The target is subunit E of bacterial NADH-quinone oxidoreductase, the enzyme known as respiratory complex I. The site is a helical surface where exposed hydrophobic side chains sit among charged ones, together with some neighbouring loops.

Target sequence: MTEQTLGAILDTYGHEPRCLVEVLQDVQHAEGYISEDAITTVCEDLGVPLMEAYRVARFYKAFSLAPRGKHVVTVCDGTACHVRGTPRLFDDVCGQLGIVPGETTDDGLFTLESVNCLGACALGPVVVIDGVYHDRVTPGKLRTLVDGVRNAGEEVGADA

The starting design, an 87-residue minibinder: SPYYIEKRELYRELLPFLRFTFRIMKVNPKYRSEEMYKEIADVVKEILGDYAKDLSKEELVELFKELADSENPDEAAEEFVEKVLSQ

This is the structural model for those sequences.
């Protein structure tokens, strides 16, 4: 987001601290997420504490504090899951990607999301990648899936 | 076990918050202030709830000071979470 665009958003709302949510909504729409530079600039301009802005940005599910990755990985977080091994799979996914839910890998390839239940009780541990369900996922299978997406991404630039 | 699940939920909420704050302090040194560390500590205690009953705000502020100059903000965030959840 350019500083000119962010300035226009702030002008729209009269630089009013009470418009924090609306400002963040326009930032989200303009860039697809709320960057560190954007949220700090907003806070400095509005005179709002950074932690207040953080709480707002985390409260509303429509907001994202990380850019969206090229691929979305969804895993069950195990809180209501009937599938054995799901908590271990969740840890493996976070570990292999180096991120937690709501984040995007540094290379911009993967955004990790979590849900309370994928509804796949009979399929063993499940991970969803770009809407495709992968069942009975072991750490080795997970590594193969992740590496496979990376390799396909290198070739996809030619196939558009 | 309920304890294992509860600690993992705390990890999942706390780590993104700390990565966010350490990343901001890495690129914006004006947020490296005692007042900011106190505000961050308040949010950490809100996330931890009863898990933090034996952790003082002052201890959290000192841990933040110790880690704020780290060259790798994501590693600092992980170390913070590990120290806090090892209680």
């Amino acid at each position: 987001m350019t500083e000119q665009t962010l300035g226009a958003i702030l002008d729209t709302y009269g630089h009013e601290p009470r418009c924090l949510v609306e400002v963040l909504q326009d930032v989200q729409h303009a860039e697809g997420y709320i960057s560190e530079d954007a949220i700090t600039t907003v806070c400095e301009d509005l005179g709002v504490p950074l932690m207040e802005a953080y709480r707002v940005a985390r409260f509303y599910k429509a907001f994202s504090l990380a850019p969206r990755g090229k691929h979305v990985v969804t895993v069950c977080d195990g809180t209501a899951c009937h599938v054995r091994g799901t908590p271990r799979l969740f840890d493996d996914v976070c570990g292999q990607l180096g991120i937690v839910p709501g984040e995007t890998t540094d290379d911009g390839l993967f955004t990790l999301e979590s849900v309370n239940c994928l509804g796949a009780c009979a399929l063993g541990p499940v991970v969803v990648i770009d809407g495709v369900y992968h069942d009975r996922v072991t750490p080795g299978k997970l590594r193969t899936l992740v590496d496979g997406v990376r390799n396909a991404g290198e070739e996809v630039g030619a196939d558009a | 076990s309920p304890y294992y699940i509860e600690k993992r939920e705390l990890y999942r909420e706390l780590l993104p918050f700390l990565r966010f704050t350490f990343r901001i302090m890495k690129v914006n040194p004006k947020y490296r202030s005692e007042e900011m560390y106190k505000e961050i500590a308040d949010v950490v205690k809100e996330i931890l709830g009863d898990y933090a009953k034996d952790l003082s705000k002052e201890e959290l502020v000192e841990l933040f000071k110790e880690l704020a100059d780290s060259e790798n903000p994501d590693e600092a965030a992980e170390e913070f979470v590990e120290k806090v959840l090892s209680q």

At the start, the binder's first helix lays F17, F20 and I24 across a patch formed by target L50, M51 and Y54, and its second helix also leans on target M51. Salt bridges surround this patch. All structures and binding changes here are computed from modelled interfaces, not measured.

So, F17→Y + E39→F: good idea or bad idea for binding? Bad idea; predicted binding drops sharply. F17 in helix 1 rests on target M51 and Y54, and E39 in helix 2 also meets target M51. The variant has no reliable bound structure, so we can't tell whether the added hydroxyl or the new ring is responsible.

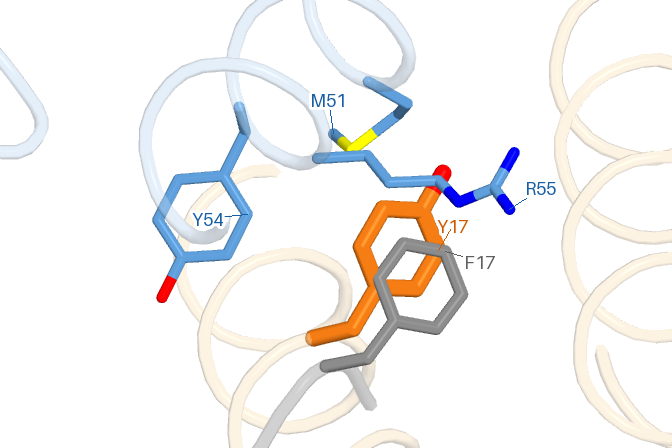
F17→Y beside target M51, Y54 and R55, with the old side chain in gray, the new one in orange and target residues in blue. These views use one predicted model apiece and draw its polar contacts as dashes; the text goes by what most predictions agree on, which may be fewer bonds.

Is the I5→Y + E6→R + P16→L variant a stronger binder than the starting design? Yes, it is predicted to be stronger, and becomes the best design so far. All three changes lie in helix 1. Y5 reaches target F90, where isoleucine had no lasting contact, while R6 and L16 find no steady partner. Removing proline may stabilize the helix, and binder R23 gains a salt bridge to target E36, but no single change can claim the credit.

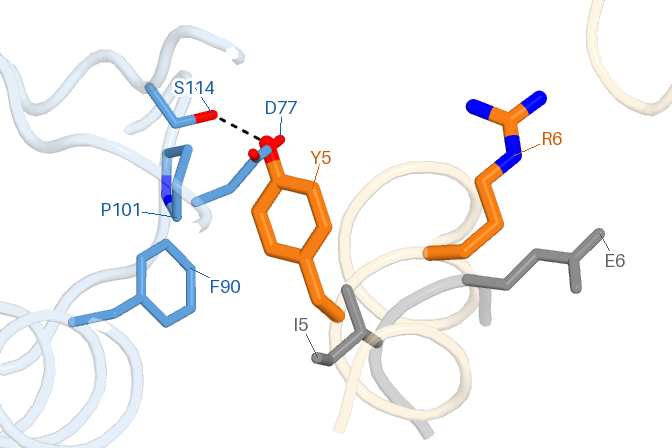
I5→Y and E6→R, with target D77, F90 and P101.

Does E13→K + F17→E make this a better binder? No, the prediction is a far worse one, with no dependable placement on the target. In helix 1, E13 pairs with target R58, which lysine would probably repel. Glutamate at 17 would meanwhile put a charge where a ring covers target M51 and Y54.

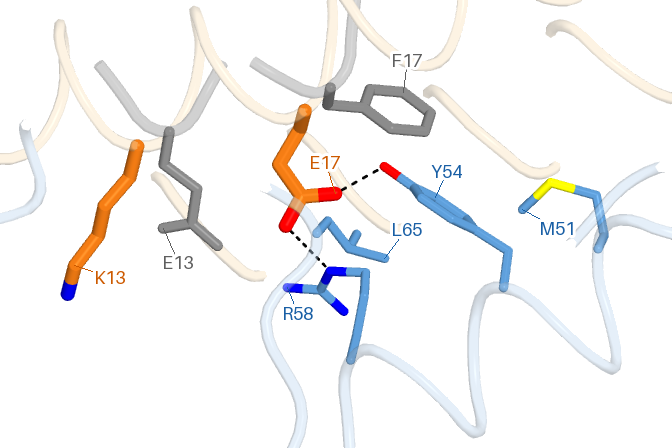
E13→K and F17→E, with target M51, Y54 and R58.

Could R8→F + F20→R + Y31→I weaken the interaction? Yes, it is expected to weaken it greatly, and no clear binding mode emerges. R8 only grazes the target, but F20 in helix 1 sits against target E36, I39 and Y54, and loop residue Y31 covers target L50. Putting arginine in F20's largely hydrophobic seat is a plausible culprit.

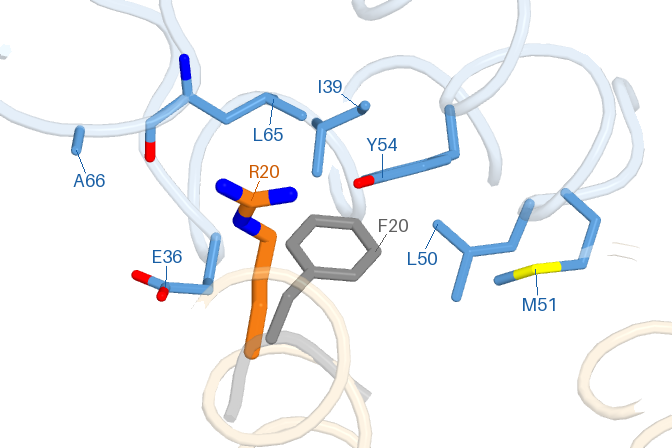
F20→R among target E36, I39, Y54 and L65.

Does E13→R + D42→W improve recognition of the target? No, modelled recognition worsens. The salt bridge to target R58 disappears, and R13 merely brushes target Y54. In helix 2, W42 loses aspartate's faint contact with target R55, while binder I40 and V43 let go of target M51. Both the charge reversal and the looser packing could contribute.

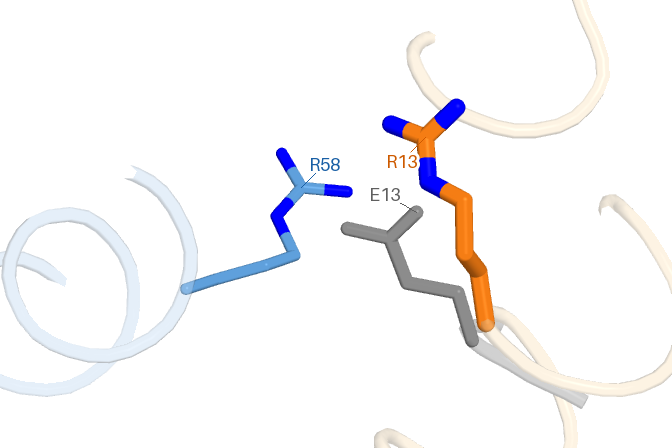
E13→R beside target R58.

How about E13→W + E39→T: good idea or bad? Bad; computed binding falls steeply, leaving no trustworthy complex to inspect. Tryptophan cannot replace E13's salt bridge to target R58, and threonine may be too short to reach target M51 as E39 does.

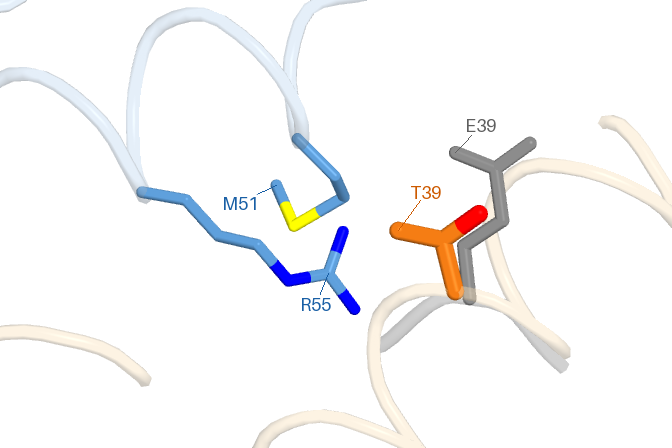
E39→T with target M51 and R55.

Is the E46→W variant a stronger binder than the best design so far? No, it is predicted to be equivalent, and is set aside. This helix 2 position trades a salt bridge with target R55 for packing against the same arginine. Aromatic rings pair well with arginine, so one useful contact may simply replace another.

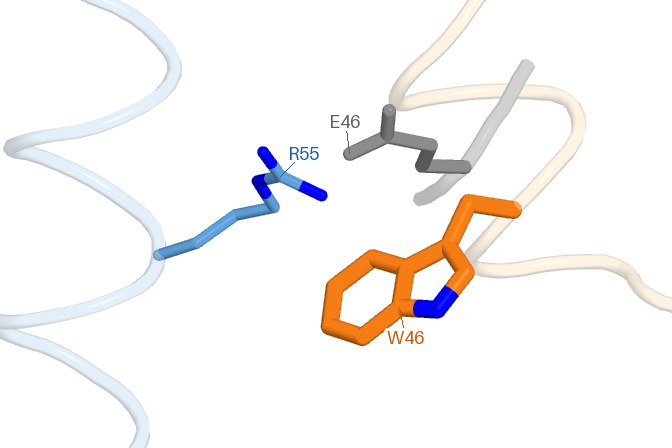
E46→W beside target R55.

Does E13→Y + E39→Y + E46→Q make a better binder? No, a much worse one by prediction, with no convincing fit. The changes remove the salt bridges to target R58 and R55 together, and put a bulky ring where E39 meets target M51. Their separate costs are unknown.

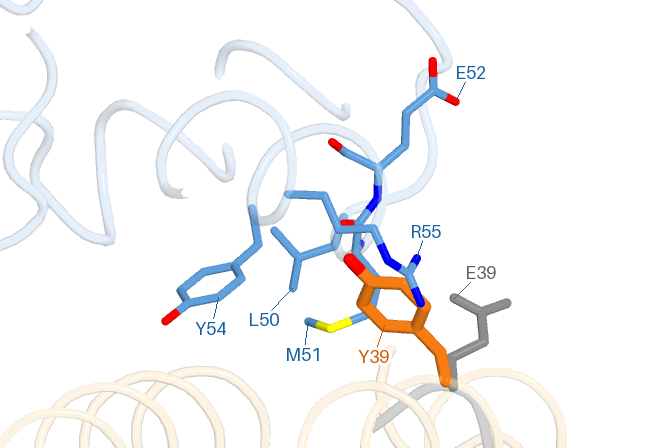
E39→Y with target L50, M51, Y54 and R55.

Could R8→M weaken the interaction? Unlikely; predicted binding stays similar, and R8 remains. Arginine skims target I99 and V100 from helix 1, whereas methionine settles on target F90. That pairing is chemically sensible but brings no evident gain.

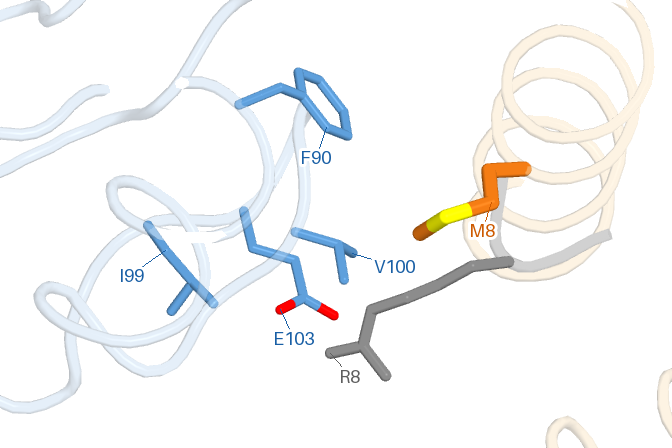
R8→M with target F90, I99 and V100.

Does T21→Q confer improved recognition? No, predicted recognition worsens. T21 in helix 1 lightly touches target M51, and glutamate extends toward target L50, M51 and Y54 without packing firmly. The binder shifts, and its E39 and V43 lose contacts with target M51 and Y54, respectively. A polar amide seems poorly suited to this greasy patch.

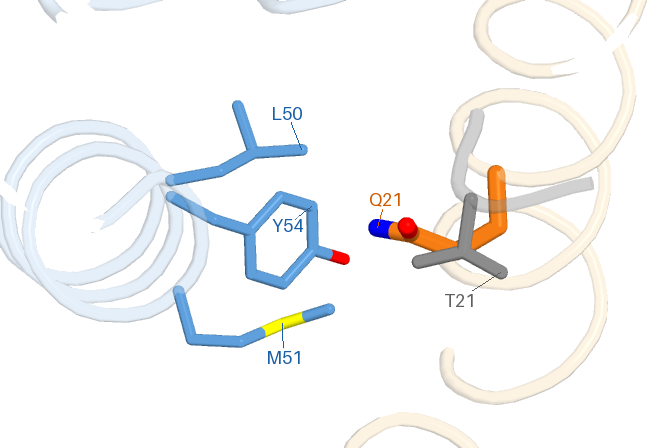
T21→Q with target L50, M51 and Y54.

And V43→I: good idea or bad? Neither, really. Computed binding holds steady, so valine stays. Isoleucine keeps this helix 2 position on target M51 and Y54 and adds target R55. Binder I40 loses its hold on target M51, however, perhaps cancelling the gain.

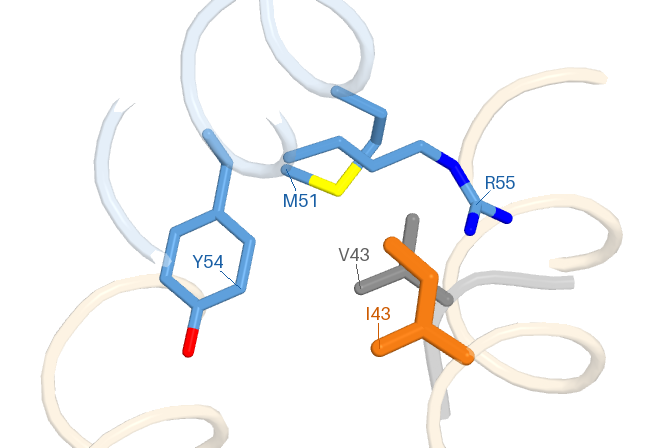
V43→I with target M51, Y54 and R55.

Is the F17→P + R23→L variant stronger than the best design so far? No, it is predicted to be far weaker, and its position on the target is uncertain. It gives up both the ring on target M51 and Y54 and the salt bridge to target E36. Proline may also distort helix 1.

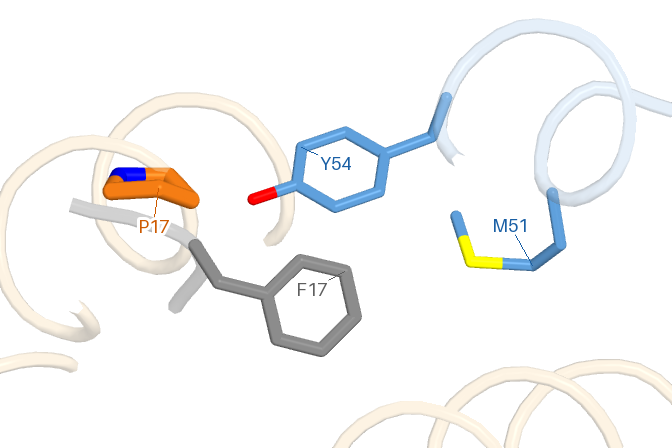
F17→P with target M51 and Y54.

Does T21→M + L63→I make this a better binder? Yes, the prediction says it does, and both changes carry forward. Methionine nestles against target L50 and M51, a patch threonine hardly reached. Given glutamine's result, a nonpolar side chain seems to matter more than length alone. I63 in helix 3, like the leucine before it, has no steady target contact, though it could act indirectly.

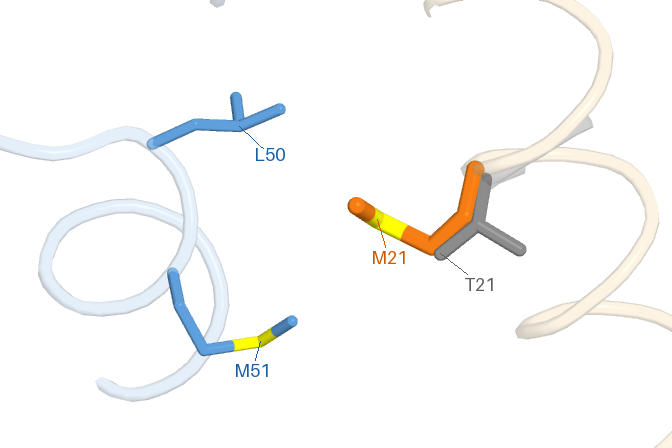
T21→M with target L50 and M51.

Could N28→K + D54→G weaken the interaction? Unlikely; it is expected to stay similar, and the variant is not kept. Both are loop positions, and binder residue 54 makes no lasting contact either way. N28 grazes target T40 and E44, while lysine hydrogen-bonds to the first and forms a salt bridge with the second. These contacts don't explain the flat result.

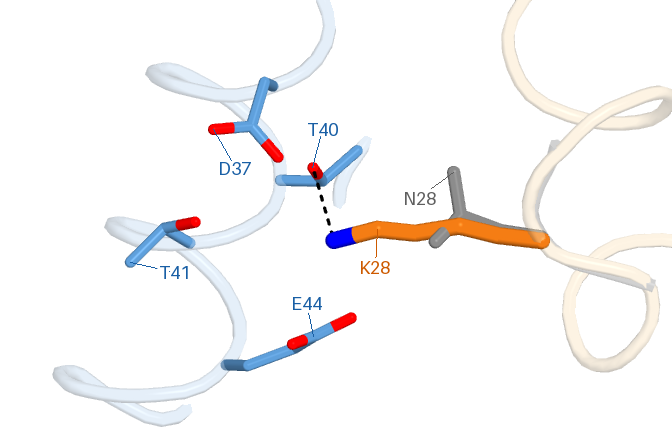
N28→K with target D37, T40, T41 and E44.

Does N28→K + V43→F improve recognition? Yes, modelled recognition improves, making this the best design so far. K28 again engages target T40 and E44. In helix 2, valine now meets only target M51, whereas phenylalanine spans target M51, Y54, R55 and R58. The broad ring plausibly makes the difference, although neither change is tested alone.

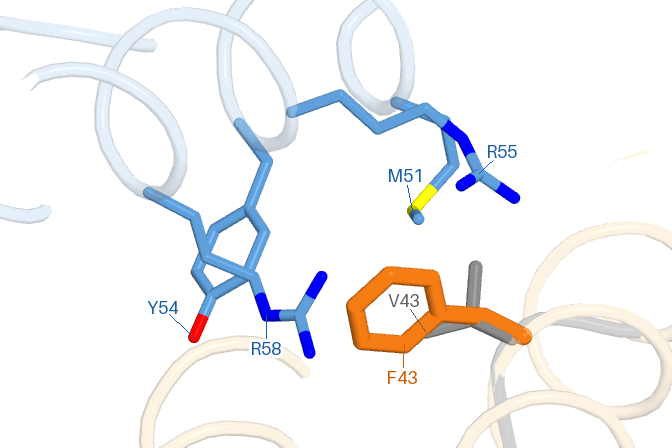
V43→F with target M51, Y54, R55 and R58.

Now F17→Y by itself: good idea or bad? Good idea; predicted affinity rises, and the change is kept. Tyrosine preserves the packing on target M51 and Y54 and adds a backbone hydrogen bond with the latter. The binder also shifts, letting its Y4 hydrogen-bond to target D91 and the backbone of target P87. This casts suspicion on E39→F in the earlier pairing, though the surrounding design has changed since.

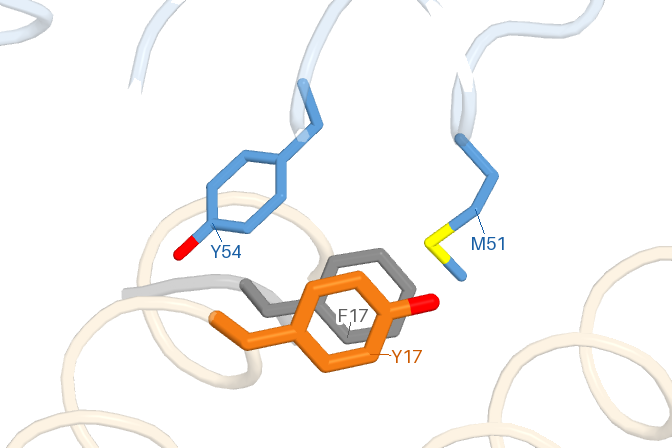
F17→Y with target M51 and Y54.

Is the R8→V + R12→S variant stronger than the best design so far? No, it is predicted to be weaker. These helix 1 arginines now hydrogen-bond to the target backbone, R8 at target D77 and R12 at target P101. Valine and serine retain packing on target F90 and V100 but lose both bonds. That apparently outweighs any relief from removing R12's positive charge near target R58.

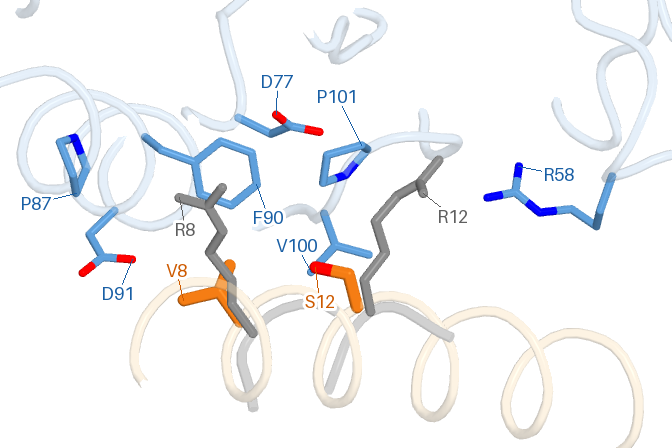
R8→V and R12→S, with target R58, D77, F90, V100 and P101.

The best design overall carries I5→Y + E6→R + P16→L + F17→Y + T21→M + N28→K + V43→F + L63→I. It is predicted to bind far better than the starting design, with a confidently modelled interface.

Its sequence: SPYYYRKRELYRELLLYLRFMFRIMKVKPKYRSEEMYKEIADFVKEILGDYAKDLSKEELVEIFKELADSENPDEAAEEFVEKVLSQ

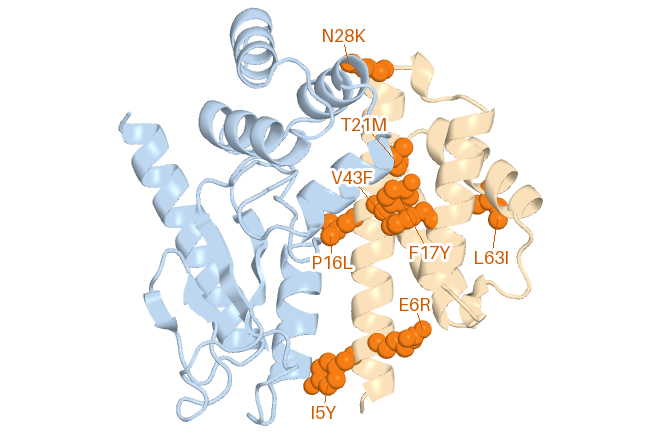
The final complex, with the target in pale blue, the binder in pale orange and side chains that differ from the start as orange spheres.

What does this target want? The predictions favor broad hydrophobic coverage of target L50, M51 and Y54. The binder supplies it with aromatic rings at 17, 20, 31 and 43 and nonpolar side chains at 21 and 24. At 17, tyrosine offers a hydrogen bond as well.

Around that core, they favor complementary charges: binder E46 against target R55, binder R19 against target E103, and lysines at 28 and 30 against target E44. Along helix 1, tyrosines at 4 and 5 and long arginines at 8 and 12 hydrogen-bond to the target backbone.

The predictions argue against glutamine at 21 and against shortening both of those arginines. Replacing binder E13 or E39, putting a charge at 17 or 20, and introducing proline at 17 also look risky, though each appears only alongside other changes.